# A nanobody against a helical face of PilT

The surface this nanobody covers on the twitching motility protein PilT, from Bacteroidota, is mostly helical: a patch of leucines, phenylalanines and other nonpolar side chains, interspersed with aspartates and glutamates. All structures and binding changes here are computed, and none has been checked by measurement.

Target sequence: MSHAFVDTNILIDLIADRKPFSRFAVELFEKAETNTVKLYTSSHSFATTHYLMKKYTGEKELRALLSDLLYFITIIPVDLNVIQKSLRSSYKDFEDAIQIMAAQSVSKISYLITRNIKDFRDCPIEVVAPDEFCSRVK

Starting nanobody: EVQLVESGGGLVQPGGSLRLSCAASGFTFSDYFMSWVRQAPGKGLEWIGRIFKDGTTQYNPSLKSLVTISRDNSKNTLYLQMNSLRAEDTATYYCARLILLLFRFGYWGQGTTVTVSS

Co-folded model of the target and the binder:
């Protein structure tokens, strides 16, 4: 079973139905439902998802959607060690650094799923677009 | 192709009970969460509950005492038992295979109508 970290933008694609990308996010979470893959994100990524979506979705509805997401995705805590490694890193985008360092804190994670491949190019975990990842995993 | 076919709807007296069935085909039924959703005339969709792969259930708190969801994976069939029915339970009842509780991304049956009336 493949273990994969999911970028904040994939969560937004799903919740906000950002076409054409939302279909690939749906397929990814279907694979989590069938135990084909195990999905992860960071506690920071989860909070950022709420922040970005709160202007478009009522608070009660948004929290219900996010609570439901927890049945399909595992939250990695962003602790002091993750923050310190992120601050020492050379990644230009600090939020991407947090995601990379959180993903690295779980040894089983072999993939980082994002549409922003370029922003993660120096990541030691294999970076893959969601559509490509889904085509590789049966 | 994914197909979901509900049956068992009809007219029932207040206080009565009814068992709805949903025959599933076109996918490995045992691998998926399954949900029941209803729509009263002129109202929006109301999630009733779901049953996980292991048979564990989760219900809408407002309906929890009135409904029981079960599944028979050997028959690819989802069930909804409803008890102590009231006029407000009149609705079209849908079997659905949802991703999360995102109604727009699911596979839906055509529904079966339940009318609770004296």
């Amino acid at each position: 079973m493949s273990h994969a970290f999911v970028d904040t933008n994939i969560l937004i694609d799903l919740i906000a139905d950002r076409k054409p990308f939302s279909r690939f996010a749906v397929e990814l979470f279907e694979k989590a439902e069938t135990n084909t893959v195990k999905l992860y994100t960071s506690s920071h990524s989860f909070a950022t998802t709420h922040y970005l979506m709160k202007k478009y979705t009522g608070e009660k509805e948004l929290r219900a959607l996010l609570s439901d997401l927890l049945y399909f995705i595992t939250i990695i805590p962003v602790d002091l060690n993750v923050i310190q490694k992120s601050l020492r890193s050379s990644y230009k985008d600090f939020e991407d650094a947090i995601q990379i360092m959180a993903a690295q804190s779980v040894s089983k994670i072999s993939y980082l799923i994002t549409r922003n491949i370029k922003d993660f190019r120096d990541c030691p975990i294999e970076v893959v677009a969601p559509d490509e990842f889904c085509s590789r995993v049966k | 192709e994914v197909q979901l076919v509900e049956s068992g709807g009809g007219l029932v007296q207040p206080g009565g009970s009814l068992r709805l069935s949903c025959a599933a085909s076109g996918f490995t039924f045992s691998d998926y969460f399954m949900s029941w959703v209803r729509q009263a005339p002129g109202k929006g969709l109301e999630w009733i509950g779901r049953i996980f792969k292991d048979g564990t259930t989760q219900y809408n708190p407002s309906l929890k005492s009135l409904v029981t969801i079960s599944r028979d994976n050997s028959k690819n069939t989802l069930y909804l038992q409803m008890n102590s029915l009231r006029a407000e339970d009149t609705a079209t009842y849908y079997c659905a295979r949802l991703i999360l509780l995102l109604f727009r991304f699911g596979y839906w049956g055509q529904g079966t109508t339940v009318t609770v009336s004296s």

Numbering is sequential along each chain, with no antibody scheme applied. The binder's CDR3 lies across the nonpolar patch, CDR1 meets target Glu33 and Thr34, and CDR2 reaches target Asp68 and Tyr71. Each variant is made from, and compared with, the best design so far, the incumbent.

## Variant 1

Swapping binder Asp31 to Ser and Leu100 to Lys raises a flag for a large predicted affinity loss. Asp31, in CDR1, only grazes target Glu33 and Thr34, whereas Leu100, in CDR3, rests against Asp68, Leu69 and Phe72. The variant cannot be placed reliably. Putting a charge among those nonpolar side chains is the likelier problem, though the swaps are not separated. The starting design stays.

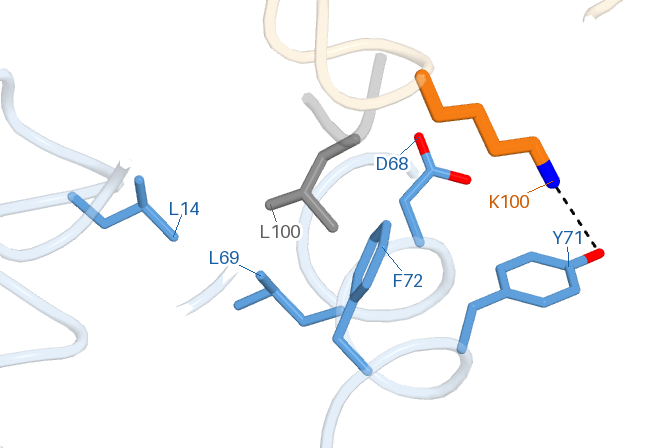
Binder Leu100 to Lys, with the old side chain gray, the new one orange, and target residues including Asp68, Leu69 and Phe72 blue. Each close-up shows one of several predicted models, with close polar atoms joined by dashes; some don't hold up in repeat predictions, and the text doesn't count them.

## Variant 2

The variant with binder Gln58 to Asn, Leu102 to Gly and Phe105 to His is predicted to bind worse. In the incumbent, Gln58 of CDR2 hydrogen-bonds to target Tyr71. In CDR3, Leu102 touches target Leu14 and Leu65, and Phe105 covers Leu14, Asp17, Ser22 and Val26. No dependable pose emerges, and the shorter amide, the missing leucine side chain and the more polar ring could each contribute. None is kept.

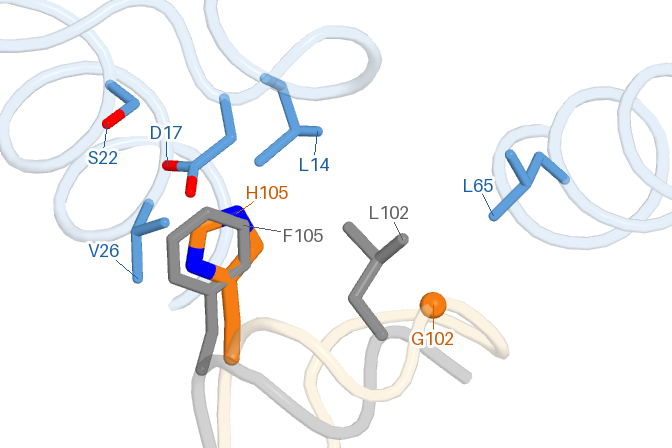
Binder Phe105 to His and Leu102 to Gly, with target Leu14, Val26 and Leu65.

## Variant 3

Changing binder Gln58 to Gly alone reduces predicted affinity. Glycine has no side chain to offer target Tyr71 a hydrogen bond, and it also loosens the backbone. Either could explain the loss, but the pose is too uncertain to tell. Gln58 stays.

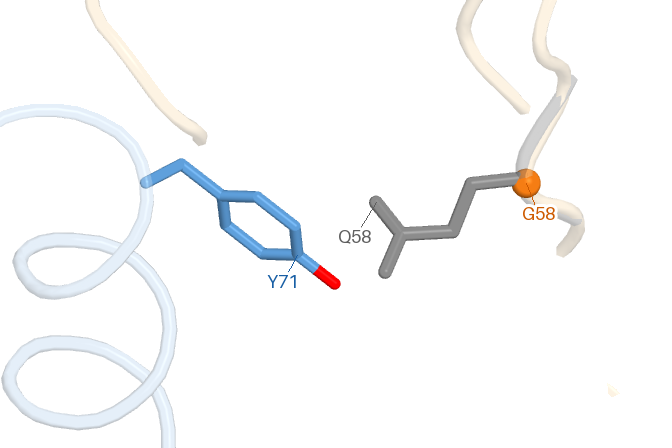
Binder Gln58 to Gly, laid onto the earlier design's pose beside target Tyr71.

## Variant 4

For modelled binding, swapping binder Phe105 to Leu is harmful. The ring spans target Leu14, Asp17, Ser22 and Val26. Leucine is still nonpolar but presumably covers that stretch less well in this version of the loop, although there is no trustworthy pose to check. The swap is dropped.

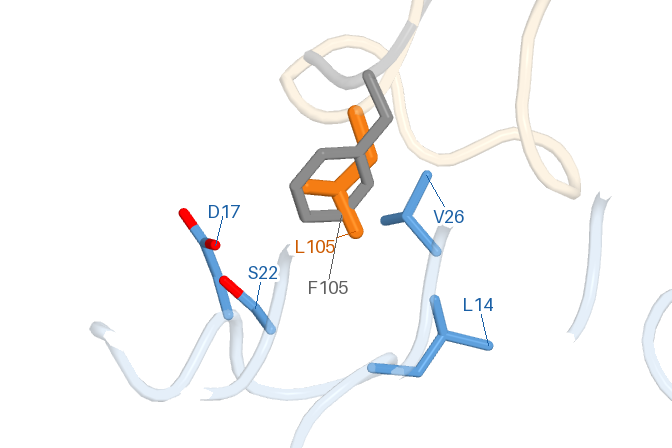
Binder Phe105 to Leu, with target Leu14, Asp17, Ser22 and Val26.

## Variant 5

With binder Leu101 to Arg and Arg104 to Pro, both in CDR3, predicted binding is improved. Leu101 simply leans on target Asp68; arginine forms a salt bridge and a backbone hydrogen bond with it, and also touches Ala64. Arg104 gives up its salt bridge to target Asp17 and its hydrogen bond to the Ile15 backbone, leaving proline just brushing Asp17. Nearby, binder Ile99 gains contact with target Phe72.

Matching a positive charge to Asp68 plausibly outweighs those losses, and proline may also stiffen the loop. Both swaps pass into the new incumbent.

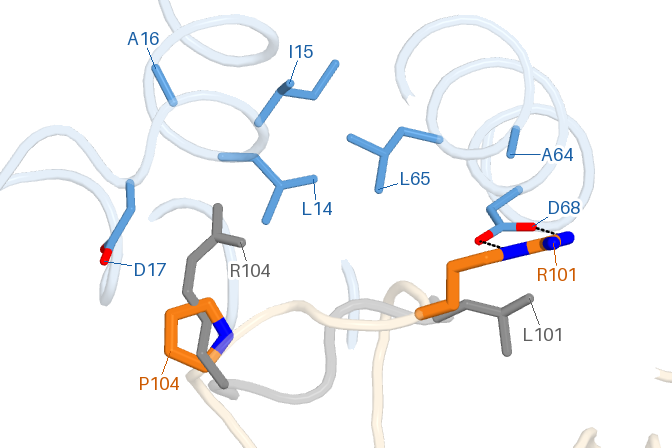
Binder Leu101 to Arg and Arg104 to Pro, with target Ile15, Asp17, Ala64 and Asp68.

## Variant 6

Binder Arg97 to Tyr with Ile99 to Arg is flagged for a large computed loss of affinity. At the start of CDR3, Arg97 pairs with target Glu30, while Ile99 nestles against Phe29, Glu30 and Phe72. The new contacts are unresolved, but tyrosine cannot replace a salt bridge, and arginine probably sits poorly beside the phenylalanines. The incumbent stands.

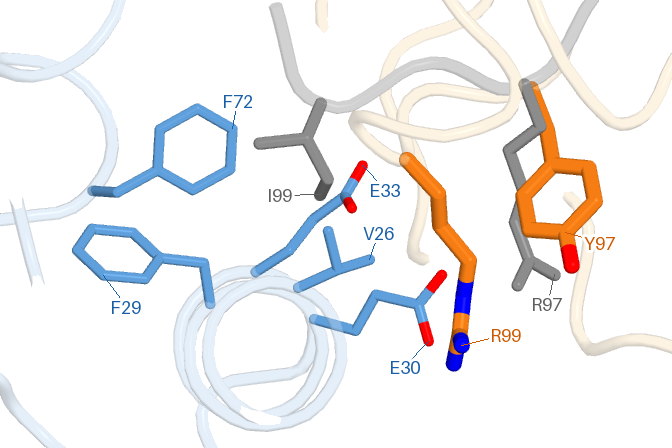
Binder Ile99 to Arg and Arg97 to Tyr, laid onto the earlier design's pose, with target Phe29, Glu30 and Phe72.

## Variant 7

The variant carrying only binder Leu100 to Tyr is expected to bind far worse. In the incumbent, this leucine sits among target Leu14, Leu65, Asp68 and Leu69. With tyrosine, no convincing arrangement is found. A rigid ring tipped with a hydroxyl is probably too bulky or too polar for this leucine-lined site, so Leu100 remains.

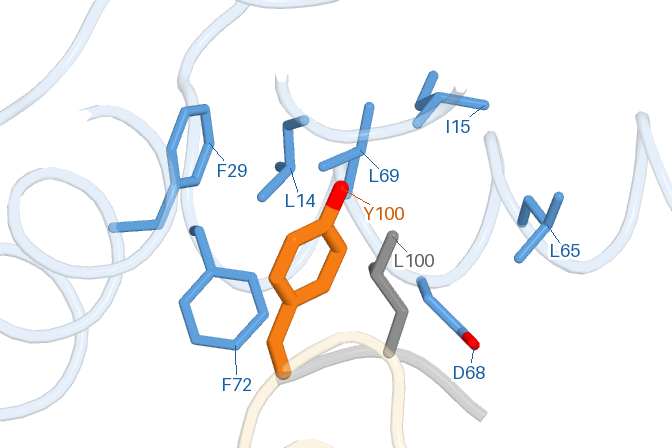
Binder Leu100 to Tyr, with target Leu14, Leu65, Asp68 and Leu69.

## Variant 8

Swapping binder Ile99 to Phe and Leu100 to Glu sharply reduces predicted affinity. The first adds bulk where isoleucine meets target Phe29 and Phe72. The second brings a carboxylate to the target's leucines, close to the like charge of Asp68. Either could be costly, and without a settled pose the blame cannot be divided. Both are discarded.

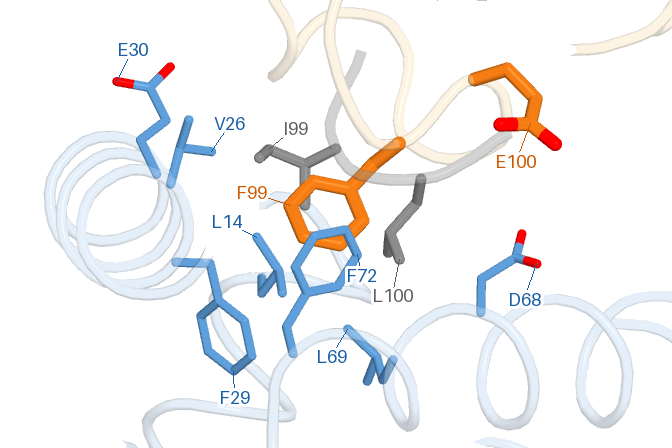
Binder Ile99 to Phe and Leu100 to Glu, with target Phe29, Asp68, Leu69 and Phe72.

## Variant 9

For predicted binding, the CDR1 pair Asp31 to Arg and Phe33 to His is very harmful. Binder Asp31 is peripheral, but Phe33 lies against target Glu33 and Phe72 and makes a backbone hydrogen bond to Glu33. Histidine could keep that bond in principle, so poorer nonpolar packing is a reasonable suspect. The geometry is uncertain, however, and the arginine may share responsibility. Neither swap is kept.

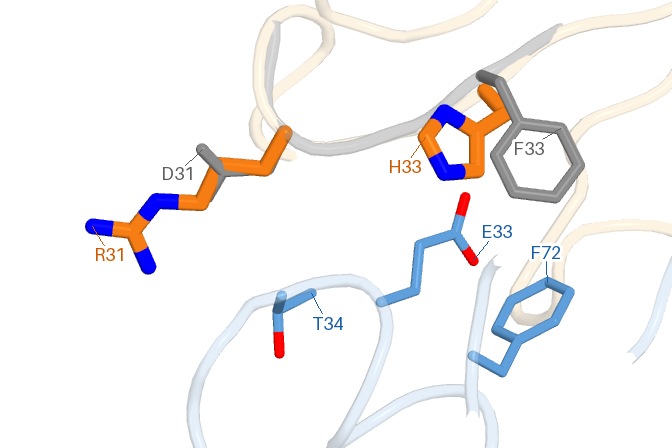
Binder Phe33 to His and Asp31 to Arg, laid onto the earlier design's pose, with target Glu33, Thr34 and Phe72.

## Variant 10

Under binder Leu100 to Tyr and Arg101 to Gly, modelled binding is severely impaired. Tyrosine among the target's leucines already fares badly alone, and glycine now removes the salt bridge to target Asp68. The complex is poorly defined, and any flexibility glycine adds does not appear to accommodate the ring. The incumbent is unchanged.

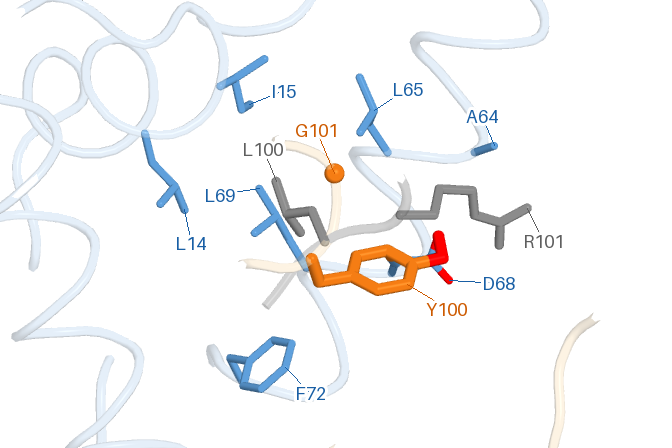
Binder Leu100 to Tyr and Arg101 to Gly, with target Ala64, Leu65, Asp68 and Leu69.

## Variant 11

Binder Phe103 to Gln is flagged for a predicted affinity gain. This CDR3 phenylalanine makes no consistent target contact, and glutamine only skims target Leu14 and Val26, so the contacts do not explain the result. The swap may alter how the loop settles. This variant becomes the incumbent.

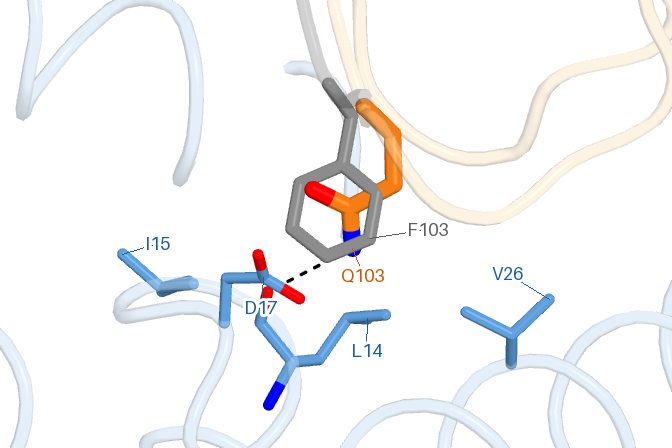
Binder Phe103 to Gln, with target Leu14, Ile15, Asp17 and Val26.

## Variant 12

The variant with binder Tyr32 to Phe, Gln103 to Tyr and Phe105 to Ile is predicted to bind about equally well. In CDR1, Phe32 keeps the tyrosine's contacts with target Glu33 and Thr34. Tyr103 hydrogen-bonds to the backbone of target Leu14 and lies against Leu14, Asp17 and Val26. Phe105, which in this incumbent touches target Asp17, Lys19, Ser22 and Arg23, gives way to an isoleucine on Ser22, Arg23 and Val26.

Gains at 103 may offset the smaller side chain at 105, or each swap may matter little. None is carried forward.

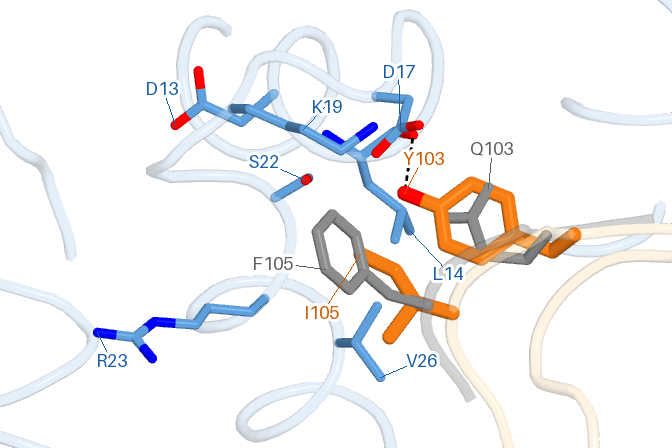
Binder Phe105 to Ile and Gln103 to Tyr, with target Leu14, Asp17, Ser22, Arg23 and Val26.

## Variant 13

Changing binder Leu100 to Arg and Arg101 to Phe greatly reduces computed affinity. The incumbent sets Leu100 against target Leu14, Ile15, Leu65 and Leu69, and Arg101 against Asp68. The swaps reverse that pattern, offering a charge to the nonpolar site and a hydrocarbon ring to the carboxylate. That mismatch is the likely cause, though no reliable structure confirms it. Both are dropped.

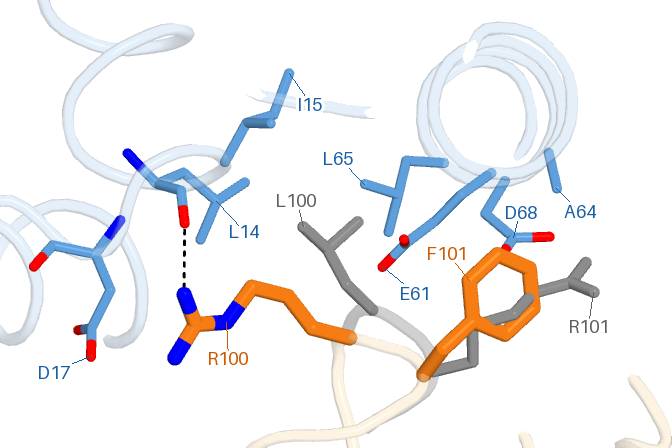
Binder Leu100 to Arg and Arg101 to Phe, with target Leu14, Ile15, Leu65 and Asp68.

## Variant 14

For predicted binding, the combination of binder Phe52 to Leu, Gln58 to Asp and Leu100 to Met is beneficial. In CDR2, Leu52 rests on target Tyr71 as phenylalanine does. Gln58 has only glancing contacts in this incumbent, whereas Asp58 hydrogen-bonds to Tyr71, albeit near the like charge of target Asp68. Met100 retains target Leu14, Ile15, Leu65 and Leu69 and adds Asp68, against which binder Arg101 now packs too.

Flexible, nonpolar methionine may mould to this site, and the hydrogen bond may help, but no swap can be credited alone. All three enter the incumbent.

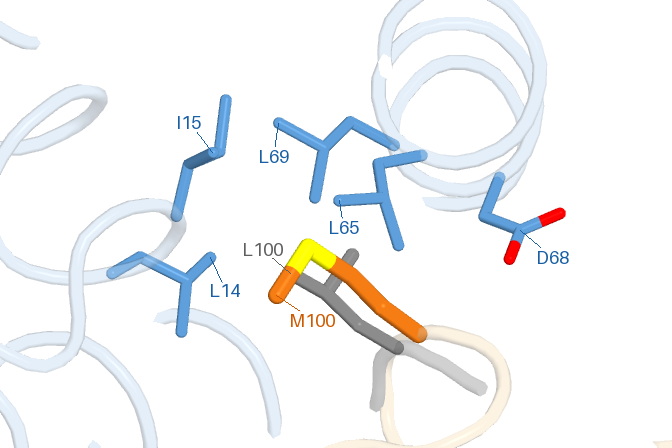
Binder Leu100 to Met, with target Leu14, Ile15, Leu65, Asp68 and Leu69.

## Variant 15

With binder Asp31 to Gln, predicted binding is preserved. Both side chains make only marginal contact with target Glu33 and Thr34, which is presumably why removing the charge matters little. The incumbent keeps Asp31.

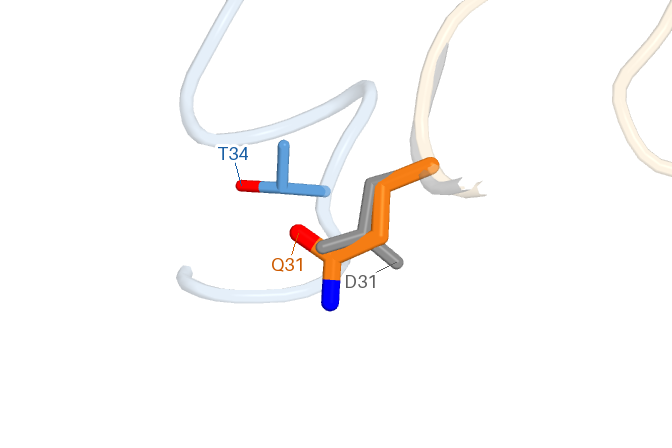
Binder Asp31 to Gln, beside target Thr34.

## Variant 16

Binder Pro104 to Arg registers as making little difference to predicted affinity. Proline lightly touches target Asp17, and the restored arginine finds no stable partner, so the original salt bridge does not return. This hints that the gain in variant 5 owes more to Arg101, though the surrounding residues have since changed. Pro104 stays.

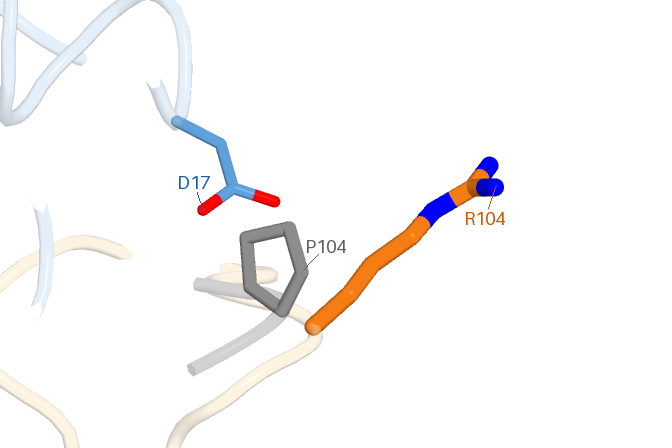
Binder Pro104 to Arg, beside target Asp17.

## The best design and what this surface favors

The best design is variant 14, which is predicted to bind far better than the start and has a confidently modelled interface. It carries Phe52 to Leu, Gln58 to Asp, Leu100 to Met, Leu101 to Arg, Phe103 to Gln and Arg104 to Pro.

Final nanobody: EVQLVESGGGLVQPGGSLRLSCAASGFTFSDYFMSWVRQAPGKGLEWIGRILKDGTTDYNPSLKSLVTISRDNSKNTLYLQMNSLRAEDTATYYCARLIMRLQPFGYWGQGTTVTVSS

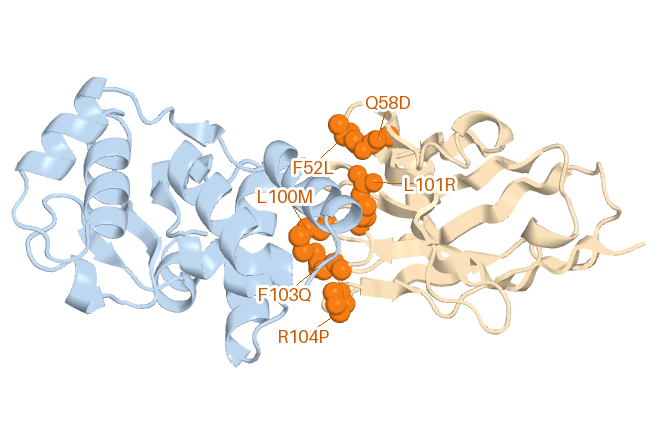
The whole final complex, with the target pale blue, the binder pale orange, and side chains that differ from the start as orange spheres.

The predictions favor a nonpolar centre in CDR3: methionine or leucine at binder position 100 for target Leu14, Ile15, Leu65 and Leu69, and isoleucine at 99 for target Phe29 and Phe72. Around it they favor positive charges facing the carboxylates, with binder Arg97 on target Glu30, and binder Arg50 and Arg101 on target Asp68.

Further out, the favored binder has Phe33 against target Glu33 and Phe72, and meets target Tyr71 with a nonpolar residue at 52 and a hydrogen-bonding one at 58. Phenylalanine is the safer choice at 105, where leucine loses ground and isoleucine breaks even alongside other swaps. Glutamine is preferred to phenylalanine at 103, while 31 and 104 tolerate the single swaps tried.

The predictions argue most clearly against tyrosine at 100, and also against glycine at 58. Charges at 99 or 100, phenylalanine at 99, histidine at 33 and the removal of Arg97 or Arg101 also look best avoided, although that evidence comes from combined swaps.